# Nanobody substitutions against a Bacteroidaceae HEAT repeat protein

The target is a HEAT repeat domain-containing protein from Bacteroidaceae.

Target sequence: MISTIEEYIRLCDSDCRSDNRRTIVEELSHDVVSTILNHYPERLVWLAHNKRLPLEVLEILSNNETEDIRFTVAMTRRCNRKIFENLLLDKSESIRLILVRNKKL

Starting nanobody, numbered sequentially along the chain: QVQLQESGGGLVQPGGSLRLSCAASGFKSGNSIFRWYRQAPGEEREFVAFIFDLEDIINYADSVKGRFTISRDNGKNTLYLQMNSLKPEDTAVYFCVAINPRGRESWGQGTQVTVSS

Predicted complex (target, then binder):
Amino acid sequence: MISTIEEYIRLCDSDCRSDNRRTIVEELSHDVVSTILNHYPERLVWLAHNKRLPLEVLEILSNNETEDIRFTVAMTRRCNRKIFENLLLDKSESIRLILVRNKKL
Amino acid sequence: QVQLQESGGGLVQPGGSLRLSCAASGFKSGNSIFRWYRQAPGEEREFVAFIFDLEDIINYADSVKGRFTISRDNGKNTLYLQMNSLKPEDTAVYFCVAINPRGRESWGQGTQVTVSS
């Protein structure tokens, strides 16, 4: 588990591939996720690739004003019904087309 | 700072093939998310293909699936887009994009692909 924002940033900024991978496969504490959502909007695309990210966080990101963040949520294939419905009505055709291919919803 | 340079565009007949290259410098490219986008005149930029080596994930737009292949070299410094069975609808400027773990997005200048008889 990554439990401090300083550690998350250090792992992201590392030139070590295994450090970068930890940011994708390990659970992030609620405080880390909250801090990124509130203070680090430039990191949200990378955050959205975390495999342990709670679905309620993905739902928040699916409503983000930035197309690239919403696109990343659509590509993760971790959409529940609510995220799917949000993104199916997205103004971006690219996002809507990726969702049509998600058979698990 | 990541720097990207596309190459390999050109004029090709329908049914032909091209291989686009994107040379990456200024970072360890194996740690990045890479995407290809394209933009035809008067149209919005369109997603084409995506590769994320850390997770061994590759994805394609439906319009190019089965015809285009995204790949990288052994050194992970060059991104490729092999485009087969080209159609006039594939005519566009093609851009490569890198997103690193720091969240920084870098765009190439683009390379023109024209599919015309």

All structures and binding outcomes here are computed predictions, with no experimental measurement behind them.

## N31Q

N31Q, in CDR1, is predicted to leave binding about where it is in the starting design. The asparagine hydrogen-bonds to target N20. Glutamine, one methylene longer, still touches N20 and reaches target R17, but gives up that bond, and the backbone of binder Y60 loses its bond to target R101. The added contact may offset these losses. The starting design remains the incumbent.

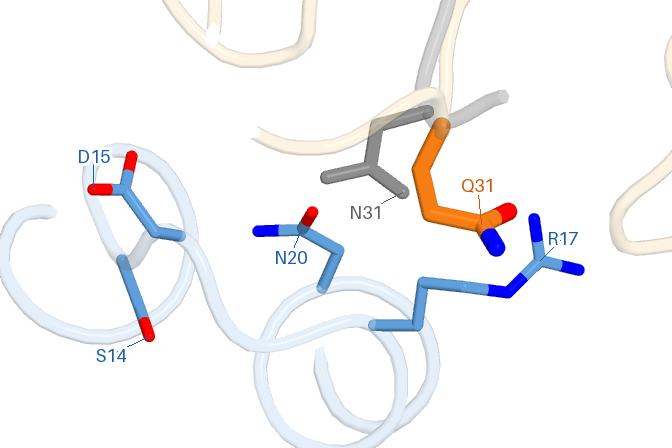
N31Q near target D15, R17 and N20, with the old side chain in gray, the new one in orange and target residues in blue. Throughout, dashed lines are the polar contacts of just the one model drawn; the text follows the consensus of the predictions, so the two can differ.

## G103S

The CDR3 substitution G103S is predicted to boost binding, and the mutant becomes the incumbent. Serine, like the glycine before it, only grazes target E42. Its neighbors change more: binder P101 and R104 gain backbone hydrogen bonds to target R43 and E42, respectively. Farther away, the backbone of binder F47 bonds to target S94, while binder F50 leaves target H49. Serine is less flexible than glycine and may steady a loop shape suited to backbone pairing.

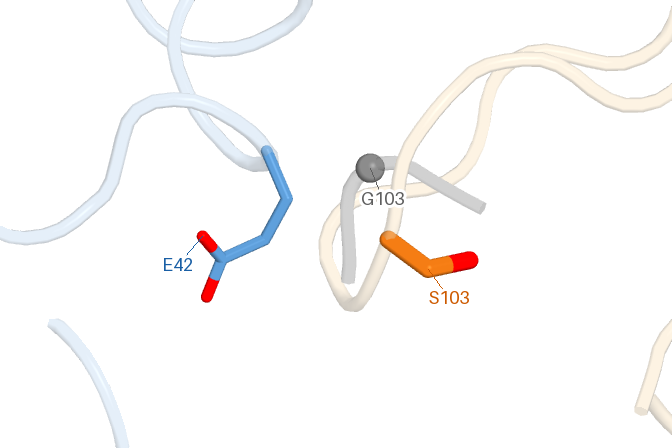
G103S beside target E42.

## R102K

Predicted binding is essentially unchanged by R102K in CDR3, so the incumbent stays. Arginine lies against target D13, hydrogen-bonds to its backbone and forms a salt bridge with target D15. Lysine keeps only the packing against D13, which suggests that the arginine's specific polar contacts add little.

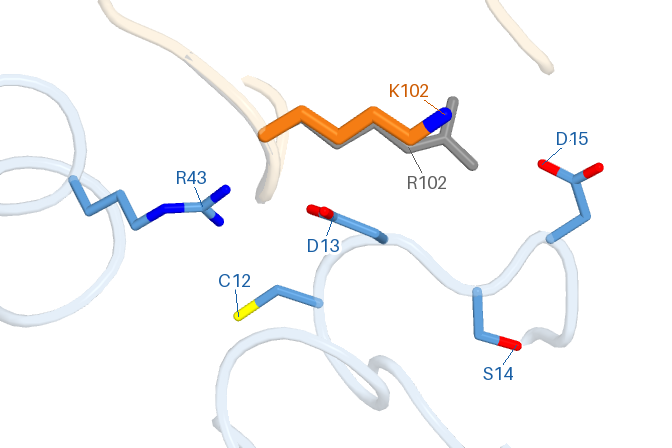
R102K with target C12, D13, D15 and R43.

## I57E and P101S

Together, I57E in CDR2 and P101S in CDR3 make no appreciable difference to predicted binding. Isoleucine has no lasting target contact, whereas glutamate forms a salt bridge with target K51. Serine keeps the proline's contacts with target C12 and W46 and hydrogen-bonds to the C12 backbone, but the backbone bond to target R43 goes. The gains and the loss may cancel, and the mutant is set aside.

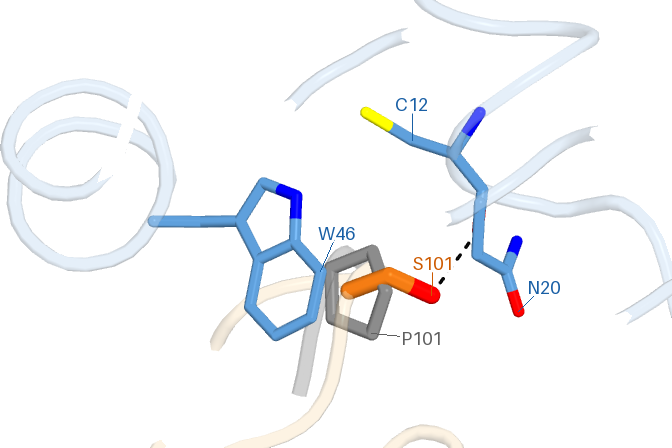
P101S among target C12, N20 and W46.

## I33P, L54T and R104A

The mutant combining I33P, L54T and R104A, one in each CDR, is predicted to diminish binding greatly and is dropped. In the incumbent, I33 rests on target W46 and H49, L54 on target R17, N20 and W46, and R104 pairs backbones with target E42. The mutant cannot be placed reliably on the target, so its contacts are unknown. Proline could distort CDR1 and threonine offers less hydrophobic surface than leucine, but no one substitution can be blamed.

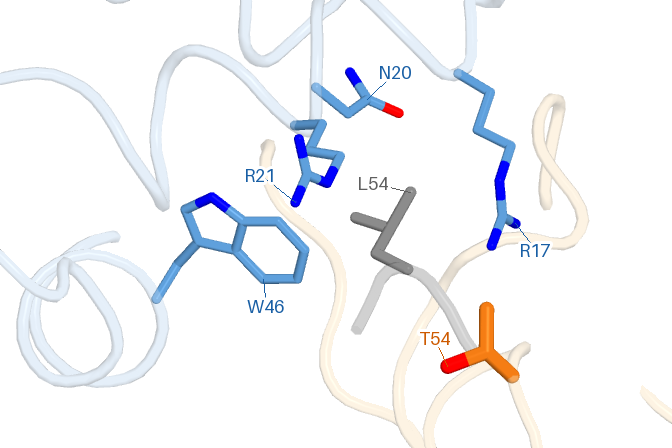
L54T with target R17, N20, R21 and W46, shown with the mutant laid onto the incumbent's pose.

## E55G

On its own, E55G in CDR2 is predicted to diminish binding. The glutamate forms salt bridges with target R21 and K51 and leans on target I24, while glycine holds no stable contact. The pose shifts, with binder R35 leaving target F71 and bonding to target H49, and binder F47 and D53 losing backbone hydrogen bonds. In this background the acid probably anchors CDR2 to a basic patch. The incumbent keeps E55.

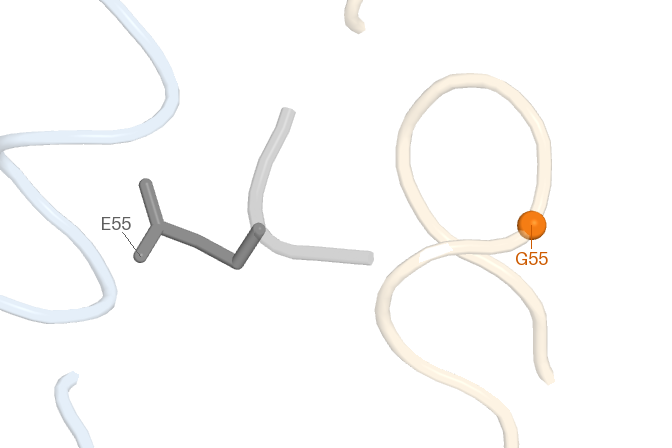
E55G, with the incumbent laid onto the mutant's pose and no target residue near enough to draw.

## N31E and E55Y

Pairing N31E in CDR1 with E55Y in CDR2 is predicted to diminish binding sharply, and neither is kept. Binder E31 gains a salt bridge with target R17 and contact with target W46, and bonds to target N20 through its own backbone. Binder Y55 lies across target I24, V25 and K51 but cannot reproduce the glutamate's salt bridges. Binder F52 also comes off W46. These losses plausibly outweigh the new contacts, although the two substitutions cannot be separated.

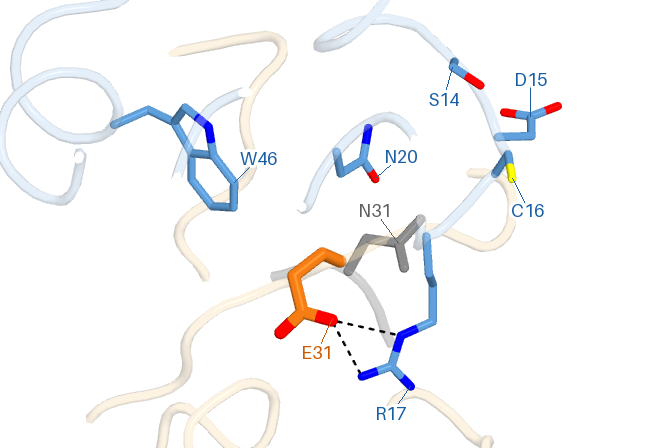
N31E with target D15, R17, N20 and W46.

## R102H

With R102H in CDR3, predicted binding holds level and the incumbent stands. The shorter, mostly neutral histidine loses the arginine's hydrogen bond to target D13 and salt bridge to target D15, and only brushes target D13, E42 and R43. As with lysine, the inference is that this side chain carries little of the interface.

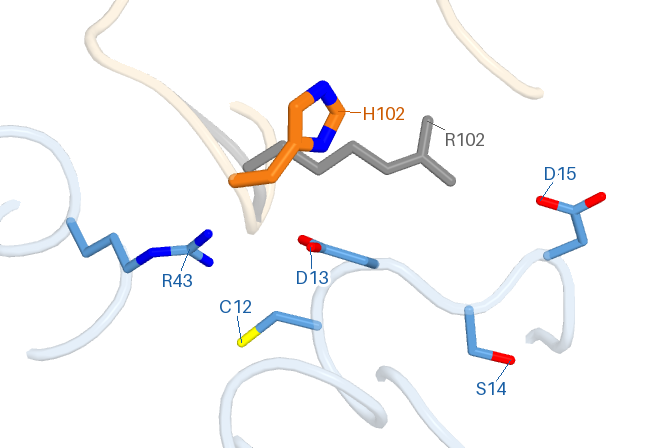
R102H near target C12, D13, D15 and R43.

## G30N and I57E

G30N in CDR1 and I57E in CDR2 are jointly predicted to boost binding, and both enter the incumbent. Asparagine retains the glycine's backbone hydrogen bond to target R17 and adds packing against it. Glutamate again gives the idle position 57 a salt bridge with target K51. Binder E55 now also lies against target R21, while binder D53 loses its backbone bond to R17. Since I57E brings no gain alongside P101S, G30N may matter here, but neither is tested alone.

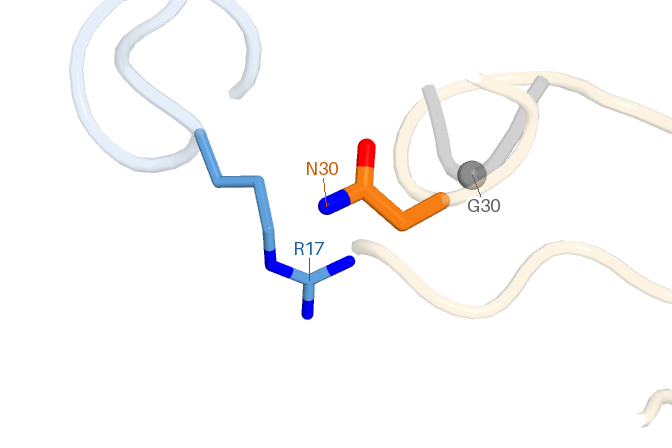
G30N beside target R17.

## I58T

I58T, in CDR2, is predicted neither to boost nor to diminish binding and is not carried forward. Neither side chain engages the target consistently, so the added polarity presumably has little to act on. Binder R45 loses a backbone hydrogen bond to target S94 at no evident cost.

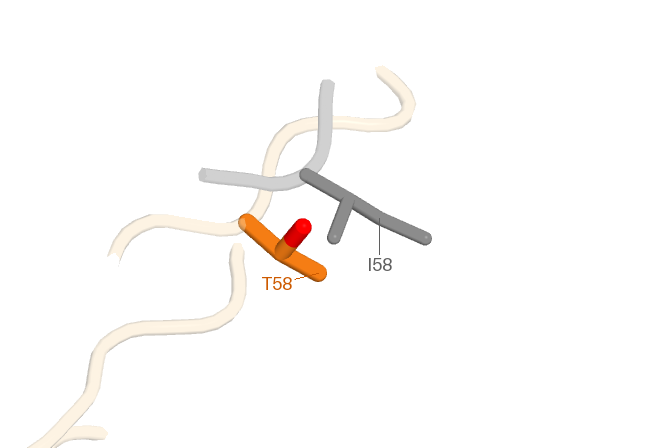
I58T, with no target residue within drawing distance.

## L54W

Enlarging a CDR2 side chain through L54W is predicted to diminish binding. Leucine fits among target R17, N20 and W46, whereas tryptophan touches R17 and R21 and leaves the other two. Although binder D53 gains a salt bridge with R17, binder N30, F52 and E55 lose their packing against target R17, W46 and I24, respectively. The indole seems too bulky to sit here without displacing its neighbors, and leucine stays.

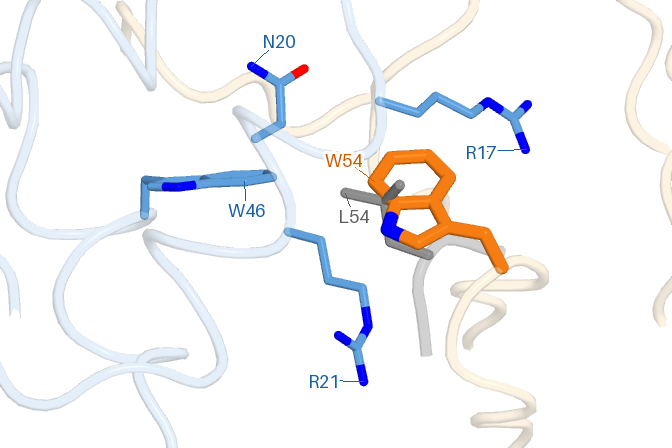
L54W among target R17, N20, R21 and W46.

## L54F and E57Q

The CDR2 double mutant L54F with E57Q is predicted to diminish binding, leaving the incumbent in place. Phenylalanine keeps the leucine's partners and adds target R21 and I24, while binder E55 stops packing against R21. Neutral glutamine forfeits the salt bridge with target K51, though binder D62 gains one with target R101. Either the lost charge or crowding by the ring could be responsible.

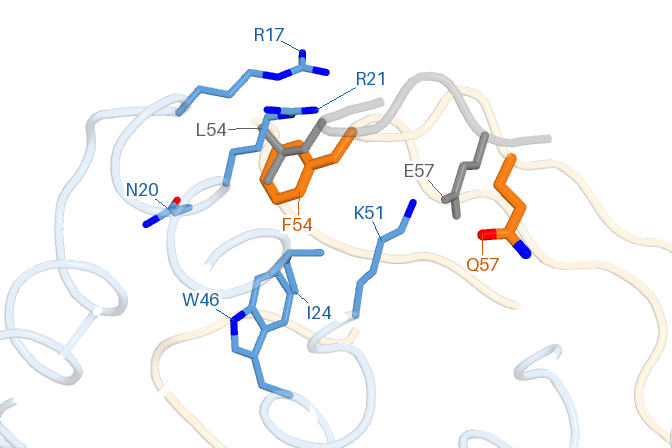
L54F and E57Q with target R17, N20, R21, I24, W46 and K51.

## N30T, L54F and R102K

Combined, N30T, L54F and R102K are predicted to diminish binding, and the mutant is discarded. Threonine loses the asparagine's hold on target R17, and lysine touches target D13 without the arginine's polar bonds. Phenylalanine again extends to target R21 and I24, while binder E55 loses its packing against R21 and its salt bridge with target K51. R102K alone is neutral in an earlier background, making the other two the likelier causes.

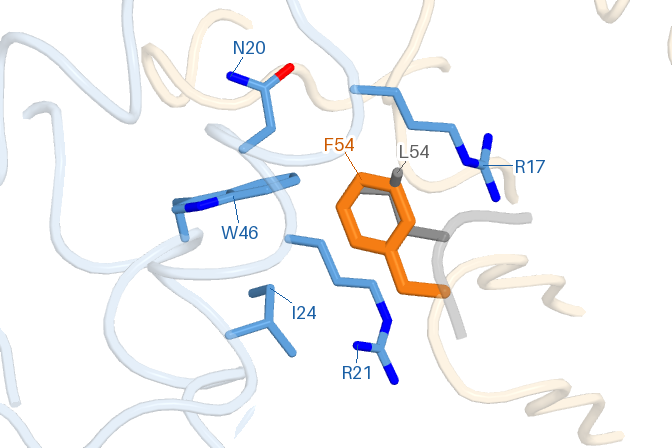
L54F surrounded by target R17, N20, R21, I24 and W46.

## E55G, D56G and P101S

E55G and D56G in CDR2, with P101S in CDR3, are predicted to boost binding, and all three join the incumbent. Binder position 55 trades its salt bridges with target R21 and K51 for a backbone hydrogen bond to K51, and position 56 has no persistent contact before or after. Binder E57 exchanges its K51 salt bridge for a hydrogen bond to target H49, which binder F52 now touches too. Binder S101 keeps the proline's contacts with target C12 and W46, drops target N20 and bonds to the C12 backbone.

Given the earlier result for E55G alone, context evidently matters. Adjacent glycines may let CDR2 bend into a new shape, with E57 now available to hold it, but the serine could also contribute.

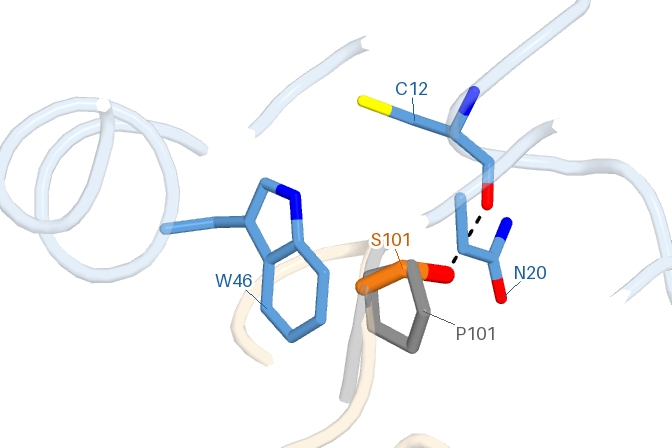
P101S next to target C12, N20 and W46.

## S101L

The single CDR3 substitution S101L is predicted to diminish binding severely, so serine is retained. Leucine still meets target C12 and W46 but has no hydroxyl to bond to the C12 backbone. Binder S103 loses its contacts with target R43, and binder N31 leaves target R17. Gains elsewhere, including a salt bridge from binder K28 to target D15, do not compensate. Since proline also lacks a hydroxyl yet is tolerated, leucine's bulk is probably part of the problem.

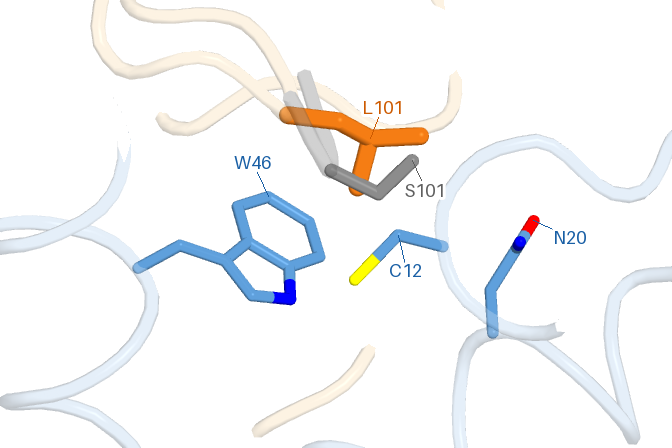
S101L with target C12, N20 and W46.

## R104E

The charge reversal R104E in CDR3 is predicted to boost binding and is adopted. Neither residue makes a lasting target contact in this background, so direct contacts do not explain the result. Nearby, binder S103 moves its hydrogen bonding from the backbone of target R43 to that of target E42, and binder R102 stops packing against target D13 and approaches the like-charged R43. An indirect effect on loop shape or overall charge is possible.

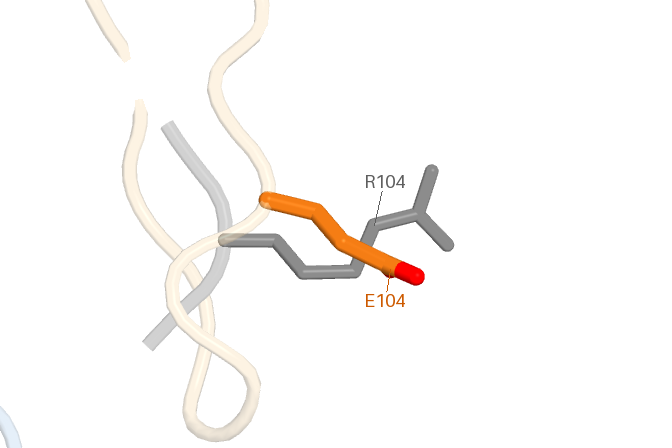
R104E, with no target residue close enough to show.

## R35F, F52V and L54I

A mutant carrying R35F in CDR1 and F52V and L54I in CDR2 is predicted to diminish binding by a large margin and is rejected. Binder F35 touches target M75 in place of the arginine's salt bridge with target D68. Binder V52 only skims target H49, where phenylalanine spans target I24, W46 and H49. Binder I54 keeps most of the leucine's contacts, swapping target R17 for I24, and binder N30 and E57 lose their hydrogen bonds. The missing ring and salt bridge are plausible causes, though neither is isolated.

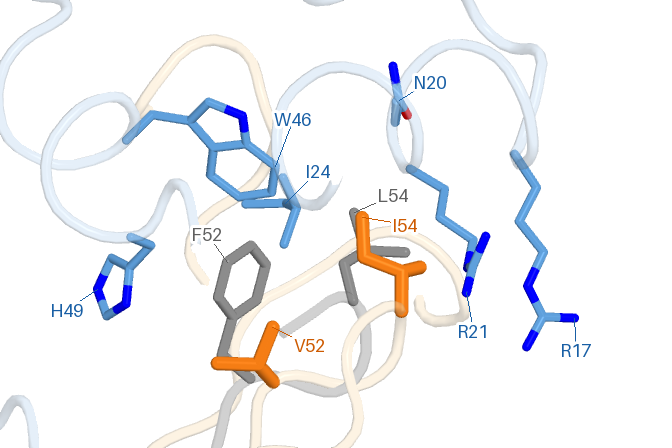
L54I and F52V with target R17, N20, R21, I24, W46 and H49.

## The final design

The best design is the incumbent reached with R104E, carrying G30N, E55G, D56G, I57E, P101S, G103S and R104E. Together these are predicted to boost binding greatly over the start, and the interface is modelled with confidence.

Final sequence: QVQLQESGGGLVQPGGSLRLSCAASGFKSNNSIFRWYRQAPGEEREFVAFIFDLGGEINYADSVKGRFTISRDNGKNTLYLQMNSLKPEDTAVYFCVAINSRSEESWGQGTQVTVSS

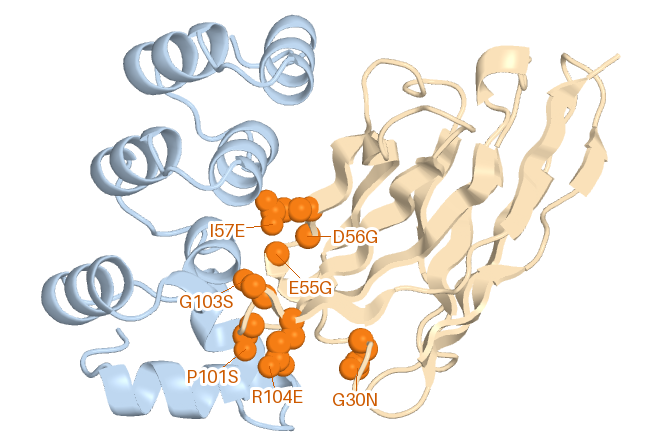
The whole final complex, with the target in pale blue, the binder in pale orange and the side chains that differ from the start as orange spheres.

## What the predictions favor

The predictions favor a hydrophobic center, with binder I33, F52 and L54 gathered around target W46, and binder F47 and F50 covering target F71, M75 and H49. Position 54 appears to prefer leucine: tryptophan is worse alone, and every combination replacing it is also worse. An aromatic ring at 52 and an arginine at 35, facing target D68, look worth keeping, although they are only changed together.

Around that center, the favored binder residues are mostly compact and take part in hydrogen bonds involving backbone atoms: N30 with target R17, S101 with target C12 and S103 with target E42. CDR2 does well with a polar partner for target K51, either a glutamate or the backbone of G55 in a double-glycine loop where E57 bonds to target H49. Glutamate is preferred to arginine at binder position 104 for no clear structural reason, while positions 58 and 102 tolerate the single substitutions tried.

The predictions disfavor bulky side chains at binder positions 54 and 101, and removal of E55 without supporting changes. A wider set of contacts is a poor guide by itself, because several mutants gain contacts at the substituted position while their neighbors lose them and predicted binding falls.